# An antibody Fv against chloroplast translation initiation factor IF-1

The starting design is an antibody Fv set against the strands and loops of chloroplastic translation initiation factor IF-1 from Euphyllophyta.

Target: MKEQKLIHEGLITESLPNGTPPPVHLDNEDLILGYISGEIRRSLIRILLGDRVKIEISRYDSTRGRIIYRLRNKDSSD

Starting design: VH: EVQLQQSGAELVKPGASVKLSCTASGFSLTRDVVHWVKQRPEQGLEWIGRINPGKGITRYDPKFQGKATITADTSSNSAYLQVSSLTSEDTAVYYCARFEILRVYMDYWGQGTSVTVSS VL: DIQMTQTTSSLSASLGDRVTISCRASQDIYKAVNWYQQKPDGTVKLLIYYANNLQSGVPSRFSGSGSGTDYSLTISNLEQEDVATYFCQQWLGRPWTFGGGTKLEIK

Predicted starting complex, target first:
Amino acid sequence: MKEQKLIHEGLITESLPNGTPPPVHLDNEDLILGYISGEIRRSLIRILLGDRVKIEISRYDSTRGRIIYRLRNKDSSD
Amino acid sequence: EVQLQQSGAELVKPGASVKLSCTASGFSLTRDVVHWVKQRPEQGLEWIGRINPGKGITRYDPKFQGKATITADTSSNSAYLQVSSLTSEDTAVYYCARFEILRVYMDYWGQGTSVTVSS
Amino acid sequence: DIQMTQTTSSLSASLGDRVTISCRASQDIYKAVNWYQQKPDGTVKLLIYYANNLQSGVPSRFSGSGSGTDYSLTISNLEQEDVATYFCQQWLGRPWTFGGGTKLEIK
Repeated sequence: MKEQKLIHEGLITESLPNGTPPPVHLDNEDLILGYISGEIRRSLIRILLGDRVKIEISRYDSTRGRIIYRLRNKDSSD
Repeated sequence: EVQLQQSGAELVKPGASVKLSCTASGFSLTRDVVHWVKQRPEQGLEWIGRINPGKGITRYDPKFQGKATITADTSSNSAYLQVSSLTSEDTAVYYCARFEILRVYMDYWGQGTSVTVSS
Repeated sequence: DIQMTQTTSSLSASLGDRVTISCRASQDIYKAVNWYQQKPDGTVKLLIYYANNLQSGVPSRFSGSGSGTDYSLTISNLEQEDVATYFCQQWLGRPWTFGGGTKLEIK
């Protein structure tokens, strides 16, 4: 049986240096650890505190998820 | 001056319910999350659950599901914990704590409310 | 549930000492751990978040370290105000859980 994965949205929290996985505060109020997908890493996209992201989460491990997309958040800029 | 002011000590009988309050000053509950933590004598801290008052979403430790009810009233800038069907195991100090939505920690705690369940 | 174990329930040390308080998780928690101080009057303060980050306003004599399942809080140059119970807390999985606490006394 293939693993089902769900796409969630959330906010990047306390992003720390040294490659520490950024915690993501999901819209459903769960807090999970995100890791950056190879696609985002190859694109050199920086993930910053408060960025809104899409994150792929397995139903078998809800403590971690794969950040697959950074949403542009023009409304929160200066 | 971020503060969380908790309601006063309670002495209650087994089988009753108690409702504890936690009032914020210096910040708005609509922008943050409130956690509730239980501490029994000679025991550690237990996470009960949390509420995001702006969204009305709660989360609980399964052990407290049905035992505890967390609510909030944004107009009074207050969160509440109701503990039902009280037994001696509910005798504890109950803390509320603030959790900023972009953080991973509880940075401001109330002073605690002592609840004693006695026949 | 993820269990957090502080095997040392109390310790006694002298002013100026360096002490280390240990905390072990029942599984890898990827540094998702915080440290709290509870004073004898019941006041609780955050000291360290995400394993090794010092909270604003906390003296630099406090530090955190660890990875995997093993984490520690170190207090250098002990002062009288450090008399308290110290708790680790994991936030990787719900329910969030605390260690049993380590009570520090100055002899």

Numbering runs sequentially along each chain. Binder residues are marked VH or VL, and unmarked residues belong to the target. All structures and outcomes here are model predictions, untested by experiment.

CDR-H2 faces the target's D27 to D30 stretch, while CDR-H3 reaches L11, E14, H25 and L49. VL covers L16, P23, L31 and L33, extending to T63 and R64. Each mutant is compared with the parent, the best design so far.

## VL near T20 and P23

Q: VL K31, in CDR-L1, has no steady target contact. After VL K31M, is the Fv predicted to bind more or less avidly?

A: Apparently neither, so the parent stays. The methionine only grazes T20, probably too little to matter.

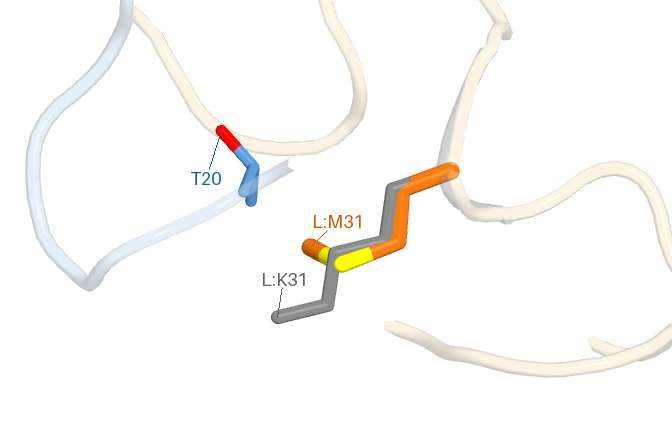
VL K31M beside T20, with the old side chain gray, the new one orange and target residues blue. Throughout, dashed lines are the polar contacts of just the one model drawn; the text follows the consensus of the predictions, so the two can differ.

Q: VL W91, in CDR-L3, rests on P23, L31 and L33. Does VL W91L leave predicted binding unchanged?

A: No, it falls sharply, and the mutant is dropped. The model finds no reliable pose. Leucine is hydrophobic too, but probably too small to cover the patch that the indole spans.

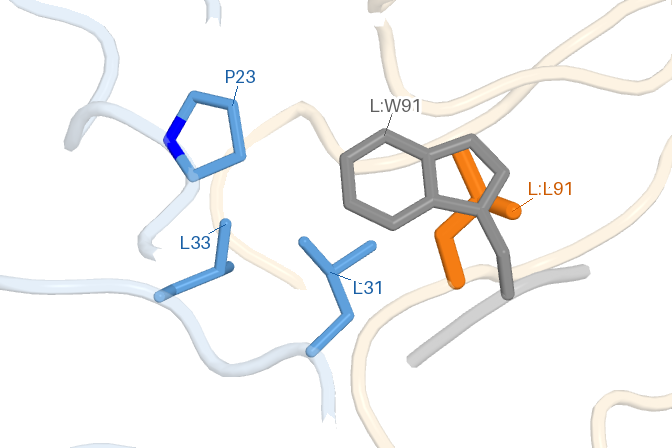
VL W91L with P23, L31 and L33.

## CDR-H2 and CDR-H3

Q: VH N52 hydrogen-bonds to E29. VH L102 nestles against L11, L49 and G50, and its backbone bonds to that of E14. Which direction does predicted binding move with VH N52Y/L102F?

A: Steeply downward, with no dependable pose, so the parent stays. Either ring could crowd a site fitted to a smaller residue, but the pair does not reveal which.

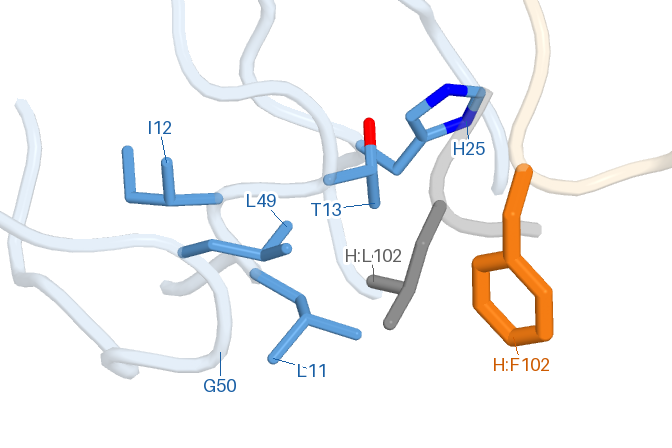
VH L102F with L11, H25, L49 and G50.

Q: VH F99, in CDR-H3, brushes H25 and L31. Assume VH F99Q is introduced. Is binding predicted to drop?

A: No, it is predicted to rise, and this mutant becomes the parent. The glutamine merely brushes H25, so the contacts do not explain the gain.

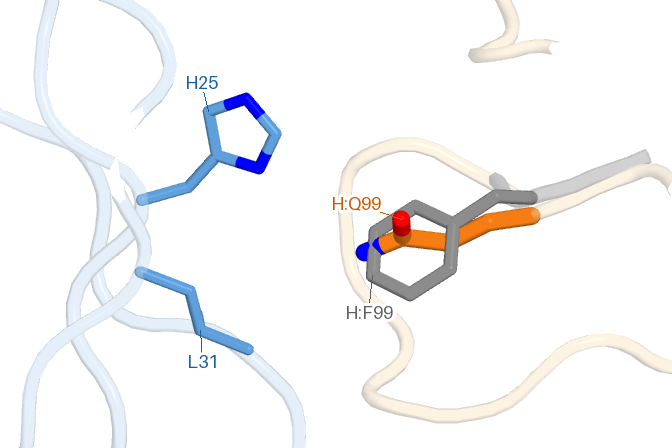
VH F99Q with H25 and L31.

Q: VH R50 and VH R59 both form salt bridges with D30, and hydrogen-bond to the backbones of E29 and N28 respectively. After VH R50G/R59E, is the Fv expected to bind more or less avidly?

A: Far less avidly, it seems, and the parent is kept. No convincing pose emerges. Removing both arginines and placing a carboxylate beside E29 and D30 probably turns attraction into repulsion.

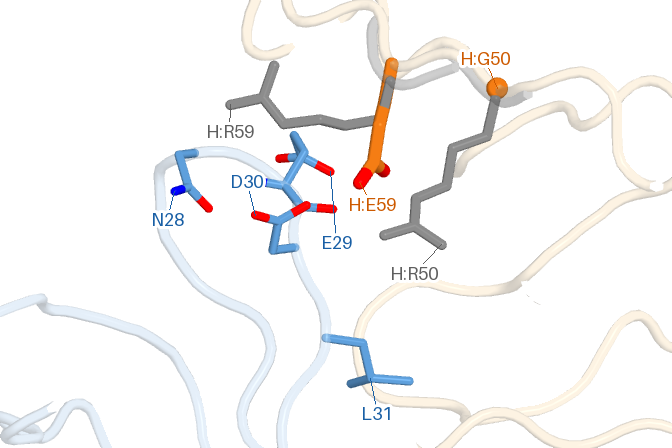
VH R50G/R59E laid onto the parent's pose, with N28, E29 and D30.

## The E14 and E29 sides

Q: VL Y49, a framework residue, lightly touches E14, while VL N52 in CDR-L2 has no steady contact. Does VL Y49W/N52Q leave predicted binding unchanged?

A: No, it goes up, and both substitutions carry forward. The tryptophan lies against E14 and the glutamine reaches L16. VL K31 also meets L16, and VL Y50 trades T20 for S15. Fuller coverage of this loop may explain the gain, though neither substitution can be credited alone.

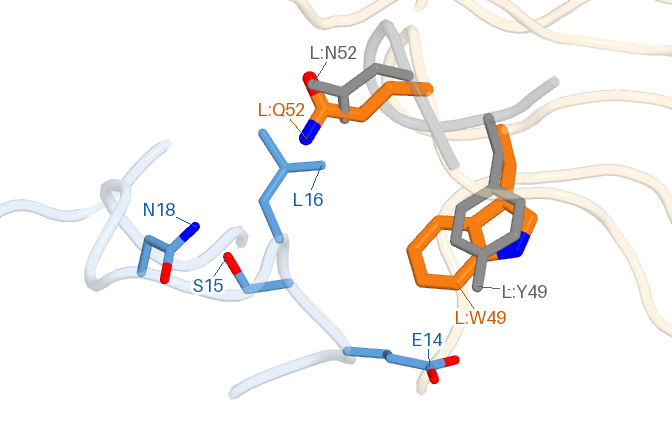
VL Y49W/N52Q with E14, S15 and L16.

Q: VH N52 still bonds to E29, and VH L102 still sits among L11, L49 and G50. Which direction does predicted binding move with VH N52F/L102T?

A: Far downward, without a trustworthy pose, so the parent stands. Phenylalanine cannot make the side-chain hydrogen bond, and threonine is short and polar for a hydrophobic site. Either could be responsible.

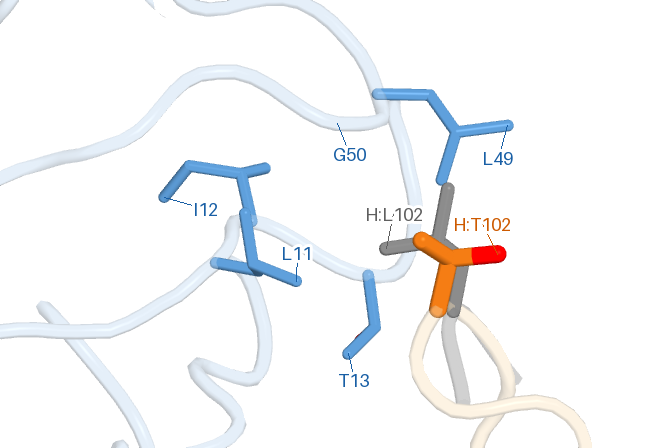
VH L102T with L11, L49 and G50.

Q: VL W49 lies against E14, and VL N53 skims S15, L16 and P17. Assume VL W49Y/N53R is introduced. Is binding predicted to drop?

A: No, it is predicted to stay about level, and the parent is retained. The restored tyrosine hydrogen-bonds to E14, the arginine forms a salt bridge with E14 and leans on L16, and VL Y30 gains a bond to R64. The new polar contacts may only repay the cost of displacing water.

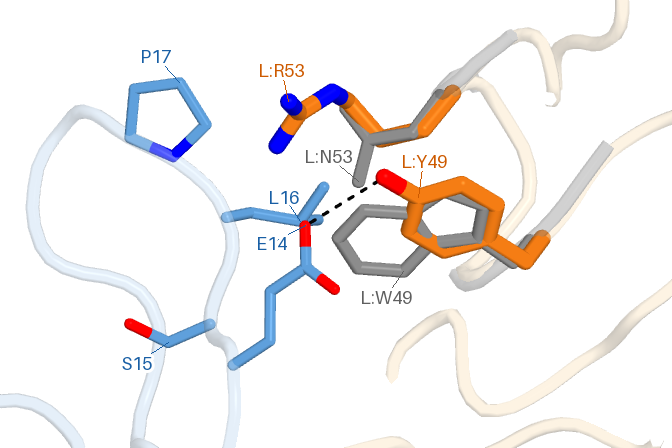
VL W49Y/N53R with E14, S15, L16 and P17.

## Around L31 and its flanks

Q: VH R50 engages D30 and the E29 backbone, while VL W91 covers P23, L31 and L33. After VH R50H/W91M, with the second substitution in VL, is predicted binding more or less avid?

A: Less avid, it seems, so neither is kept. The histidine only skims E29, and the methionine only skims L31. Both a salt bridge and broad hydrophobic cover are lost, and either loss could account for the decline.

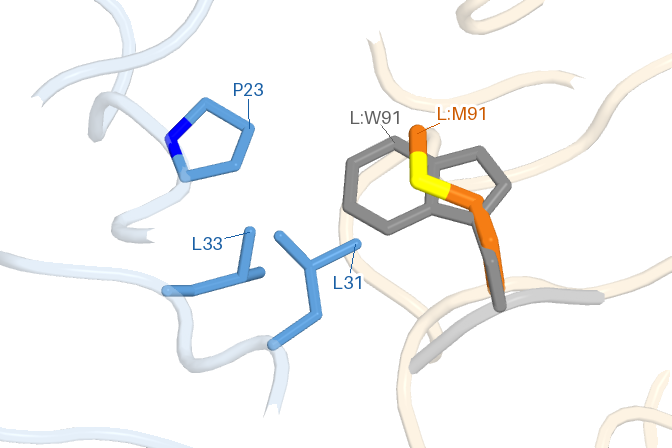
VL W91M with P23, L31 and L33.

Q: VH L102 contacts L11, L49, G50 and the E14 backbone, and VL G93 in CDR-L3 just reaches T63. Does VH L102V with VL G93S leave predicted binding unchanged?

A: No, it drops a long way, and the parent remains. Valine keeps the backbone bond and L49 but loses L11 and G50. The serine still grazes T63, and VL K31 loses L16. An underfilled site at VH 102 is a plausible cause, though the serine may contribute.

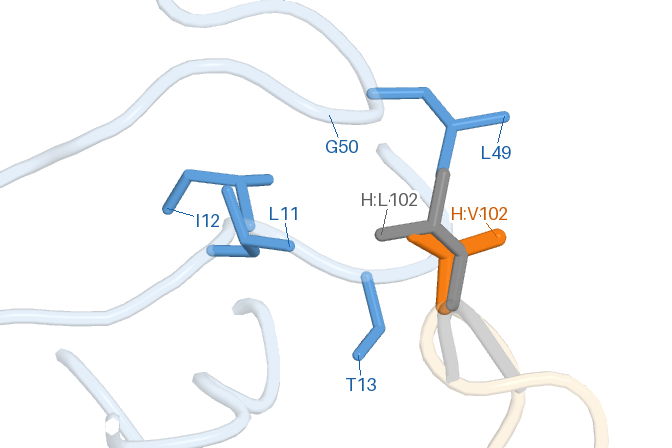
VH L102V with L11, L49 and G50.

Q: VL Y30 rests on L33 and R64, and VL L92 on L33 and T63. Which direction does predicted binding move with VL Y30E/L92S?

A: It stays roughly flat, so the parent is unchanged. The glutamate keeps L33, bonds to Y35 and forms a salt bridge with R64. Residue VL S92 hydrogen-bonds to T63 and R64, VL R94 gains bonds to S62, and VL Y50 regains T20. Polar contacts appear to replace hydrophobic ones about evenly here.

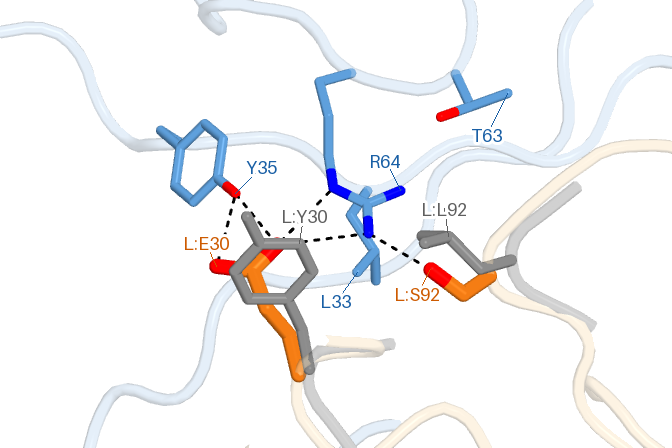
VL Y30E/L92S with L33, Y35, T63 and R64.

Q: VH K55 pairs with E29 and bonds to the D27 backbone. VH R59 pairs with D30 and bonds to the N28 backbone. Assume VH K55Y/R59L is introduced. Is binding predicted to drop?

A: Yes, severely, and the mutant is discarded. The model cannot place it with confidence. No negative charge is added this time, which suggests that neutral side chains also serve this acidic stretch poorly.

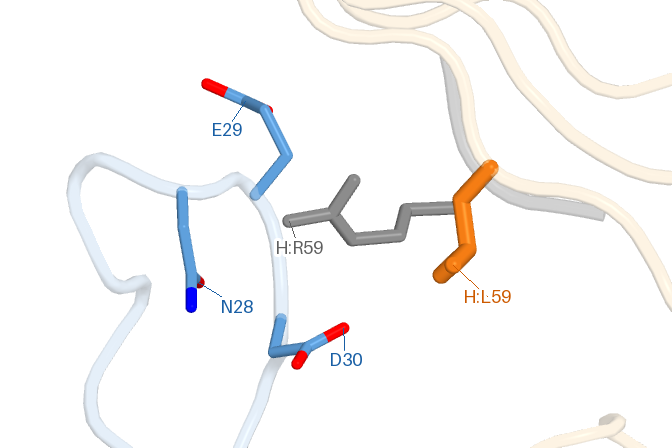
VH R59L laid onto the parent's pose, with N28, E29 and D30.

## From P23 to the acidic stretch

Q: VL Y50, in CDR-L2, contacts S15, L16 and P23 and hydrogen-bonds to the P21 backbone. After VL Y50V, is the Fv predicted to bind more or less avidly?

A: Less avidly, so the tyrosine stays. Valine retains only L16, which VL K31 and VL Q52 both lose. It lacks the ring's reach and the hydroxyl, probably explaining the decline.

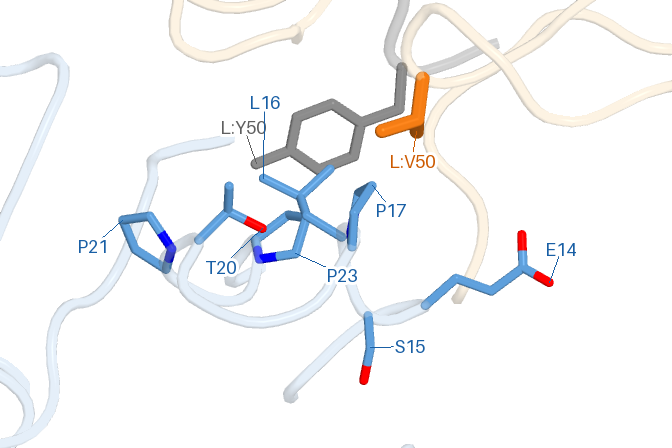
VL Y50V with S15, L16, P21 and P23.

Q: VH V104, in CDR-H3, sits against P23 and L31. Does VH V104Y leave predicted binding unchanged?

A: No, it goes down, and the valine is kept. Yet the tyrosine holds both contacts, adds T13 and E14, and bonds to the E14 backbone. VH Y105 also bonds to E14 and VL Y50 regains T20, while VL K31 loses L16. The contacts do not explain the decline, though the ring may strain the fit.

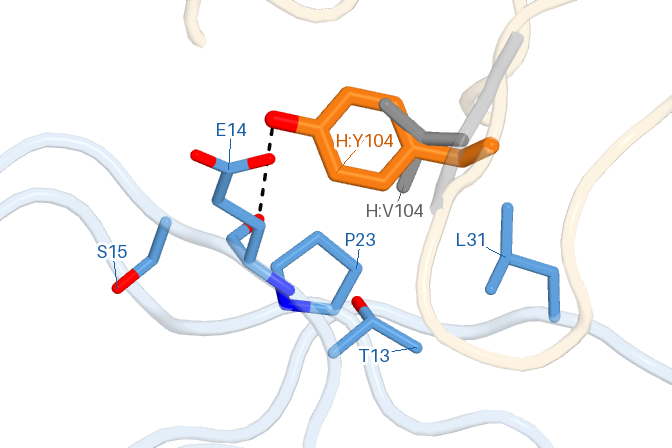
VH V104Y with T13, E14, P23 and L31.

Q: VL G93 scarcely reaches T63, and VL P95 has no steady contact. Which direction does predicted binding move with VL G93Y/P95I?

A: Upward, and this mutant becomes the parent. The tyrosine lies against D30, S62 and T63, and its backbone bonds to that of L31. Elsewhere, VL R94 settles against D30, VL W49 against S15 and VL N53 against L16, which VL K31 loses. The ring probably fills unused space. The isoleucine makes no steady contact but may help by reshaping the loop.

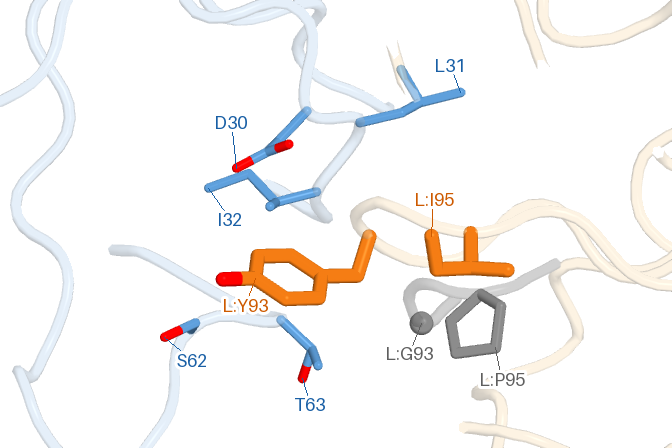
VL G93Y/P95I with D30, L31, S62 and T63.

Q: VH I57 rests on E29, and VH R103 forms a salt bridge with E14. Assume VH I57H/R103N is introduced. Is binding predicted to drop?

A: Yes, heavily, and the parent stays. No reliable pose is found. Asparagine cannot replace the charge pairing with E14, and histidine may fit poorly against E29, but their effects cannot be separated.

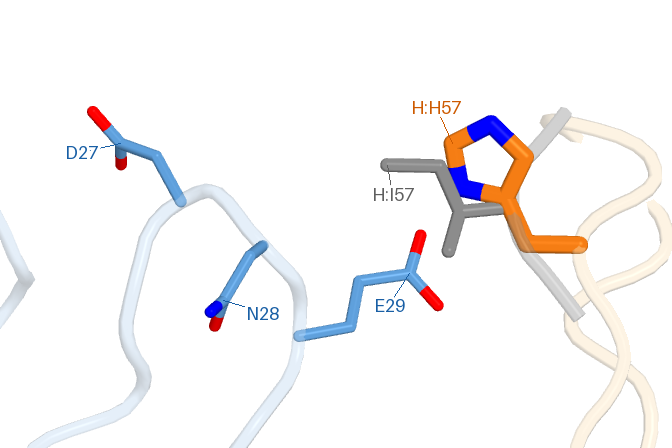
VH I57H with D27, N28 and E29.

## What the target wants

The best design carries VH F99Q and VL Y49W/N52Q/G93Y/P95I. It is predicted to bind far better than the starting design, with a confidently modelled interface.

Final design: VH: EVQLQQSGAELVKPGASVKLSCTASGFSLTRDVVHWVKQRPEQGLEWIGRINPGKGITRYDPKFQGKATITADTSSNSAYLQVSSLTSEDTAVYYCARQEILRVYMDYWGQGTSVTVSS VL: DIQMTQTTSSLSASLGDRVTISCRASQDIYKAVNWYQQKPDGTVKLLIWYAQNLQSGVPSRFSGSGSGTDYSLTISNLEQEDVATYFCQQWLYRIWTFGGGTKLEIK

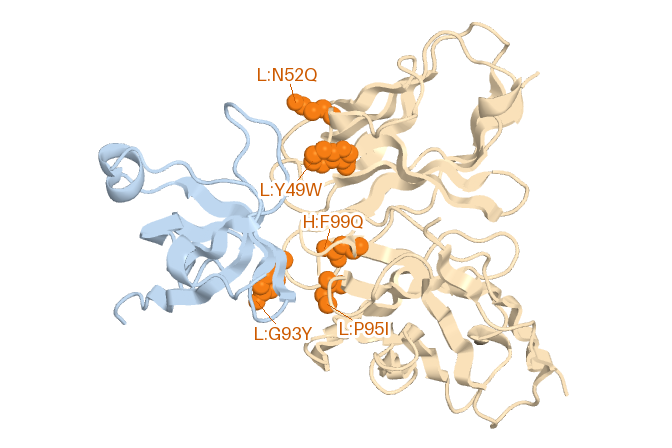
The final complex, with the target pale blue, the binder pale orange and side chains that differ from the start as orange spheres.

The predictions favor positive charge opposite the target's acidic residues: VH R50, K55 and R59 along D27 to D30, and VH R103 at E14. They also favor a small hydrogen-bonding residue at VH 52 and leucine at VH 102, against L11, L49 and G50. These positions were changed only in pairs, so their individual importance is uncertain.

Single substitutions support the large aromatics VL W91, over P23, L31 and L33, and VL Y50, by P21 and P23. They also favor compact valine over tyrosine at VH 104, and glutamine over phenylalanine at VH 99. At the edges, the favored pairs are VL W49/Q52 by the E14 to L16 loop and VL Y93/I95 near D30 and T63.

The predictions argue against stripping charge from CDR-H2, shrinking VL W91 or VL Y50, and adding bulk at VH 104. Extra salt bridges and hydrogen bonds around E14 or R64 bring no clear predicted gain.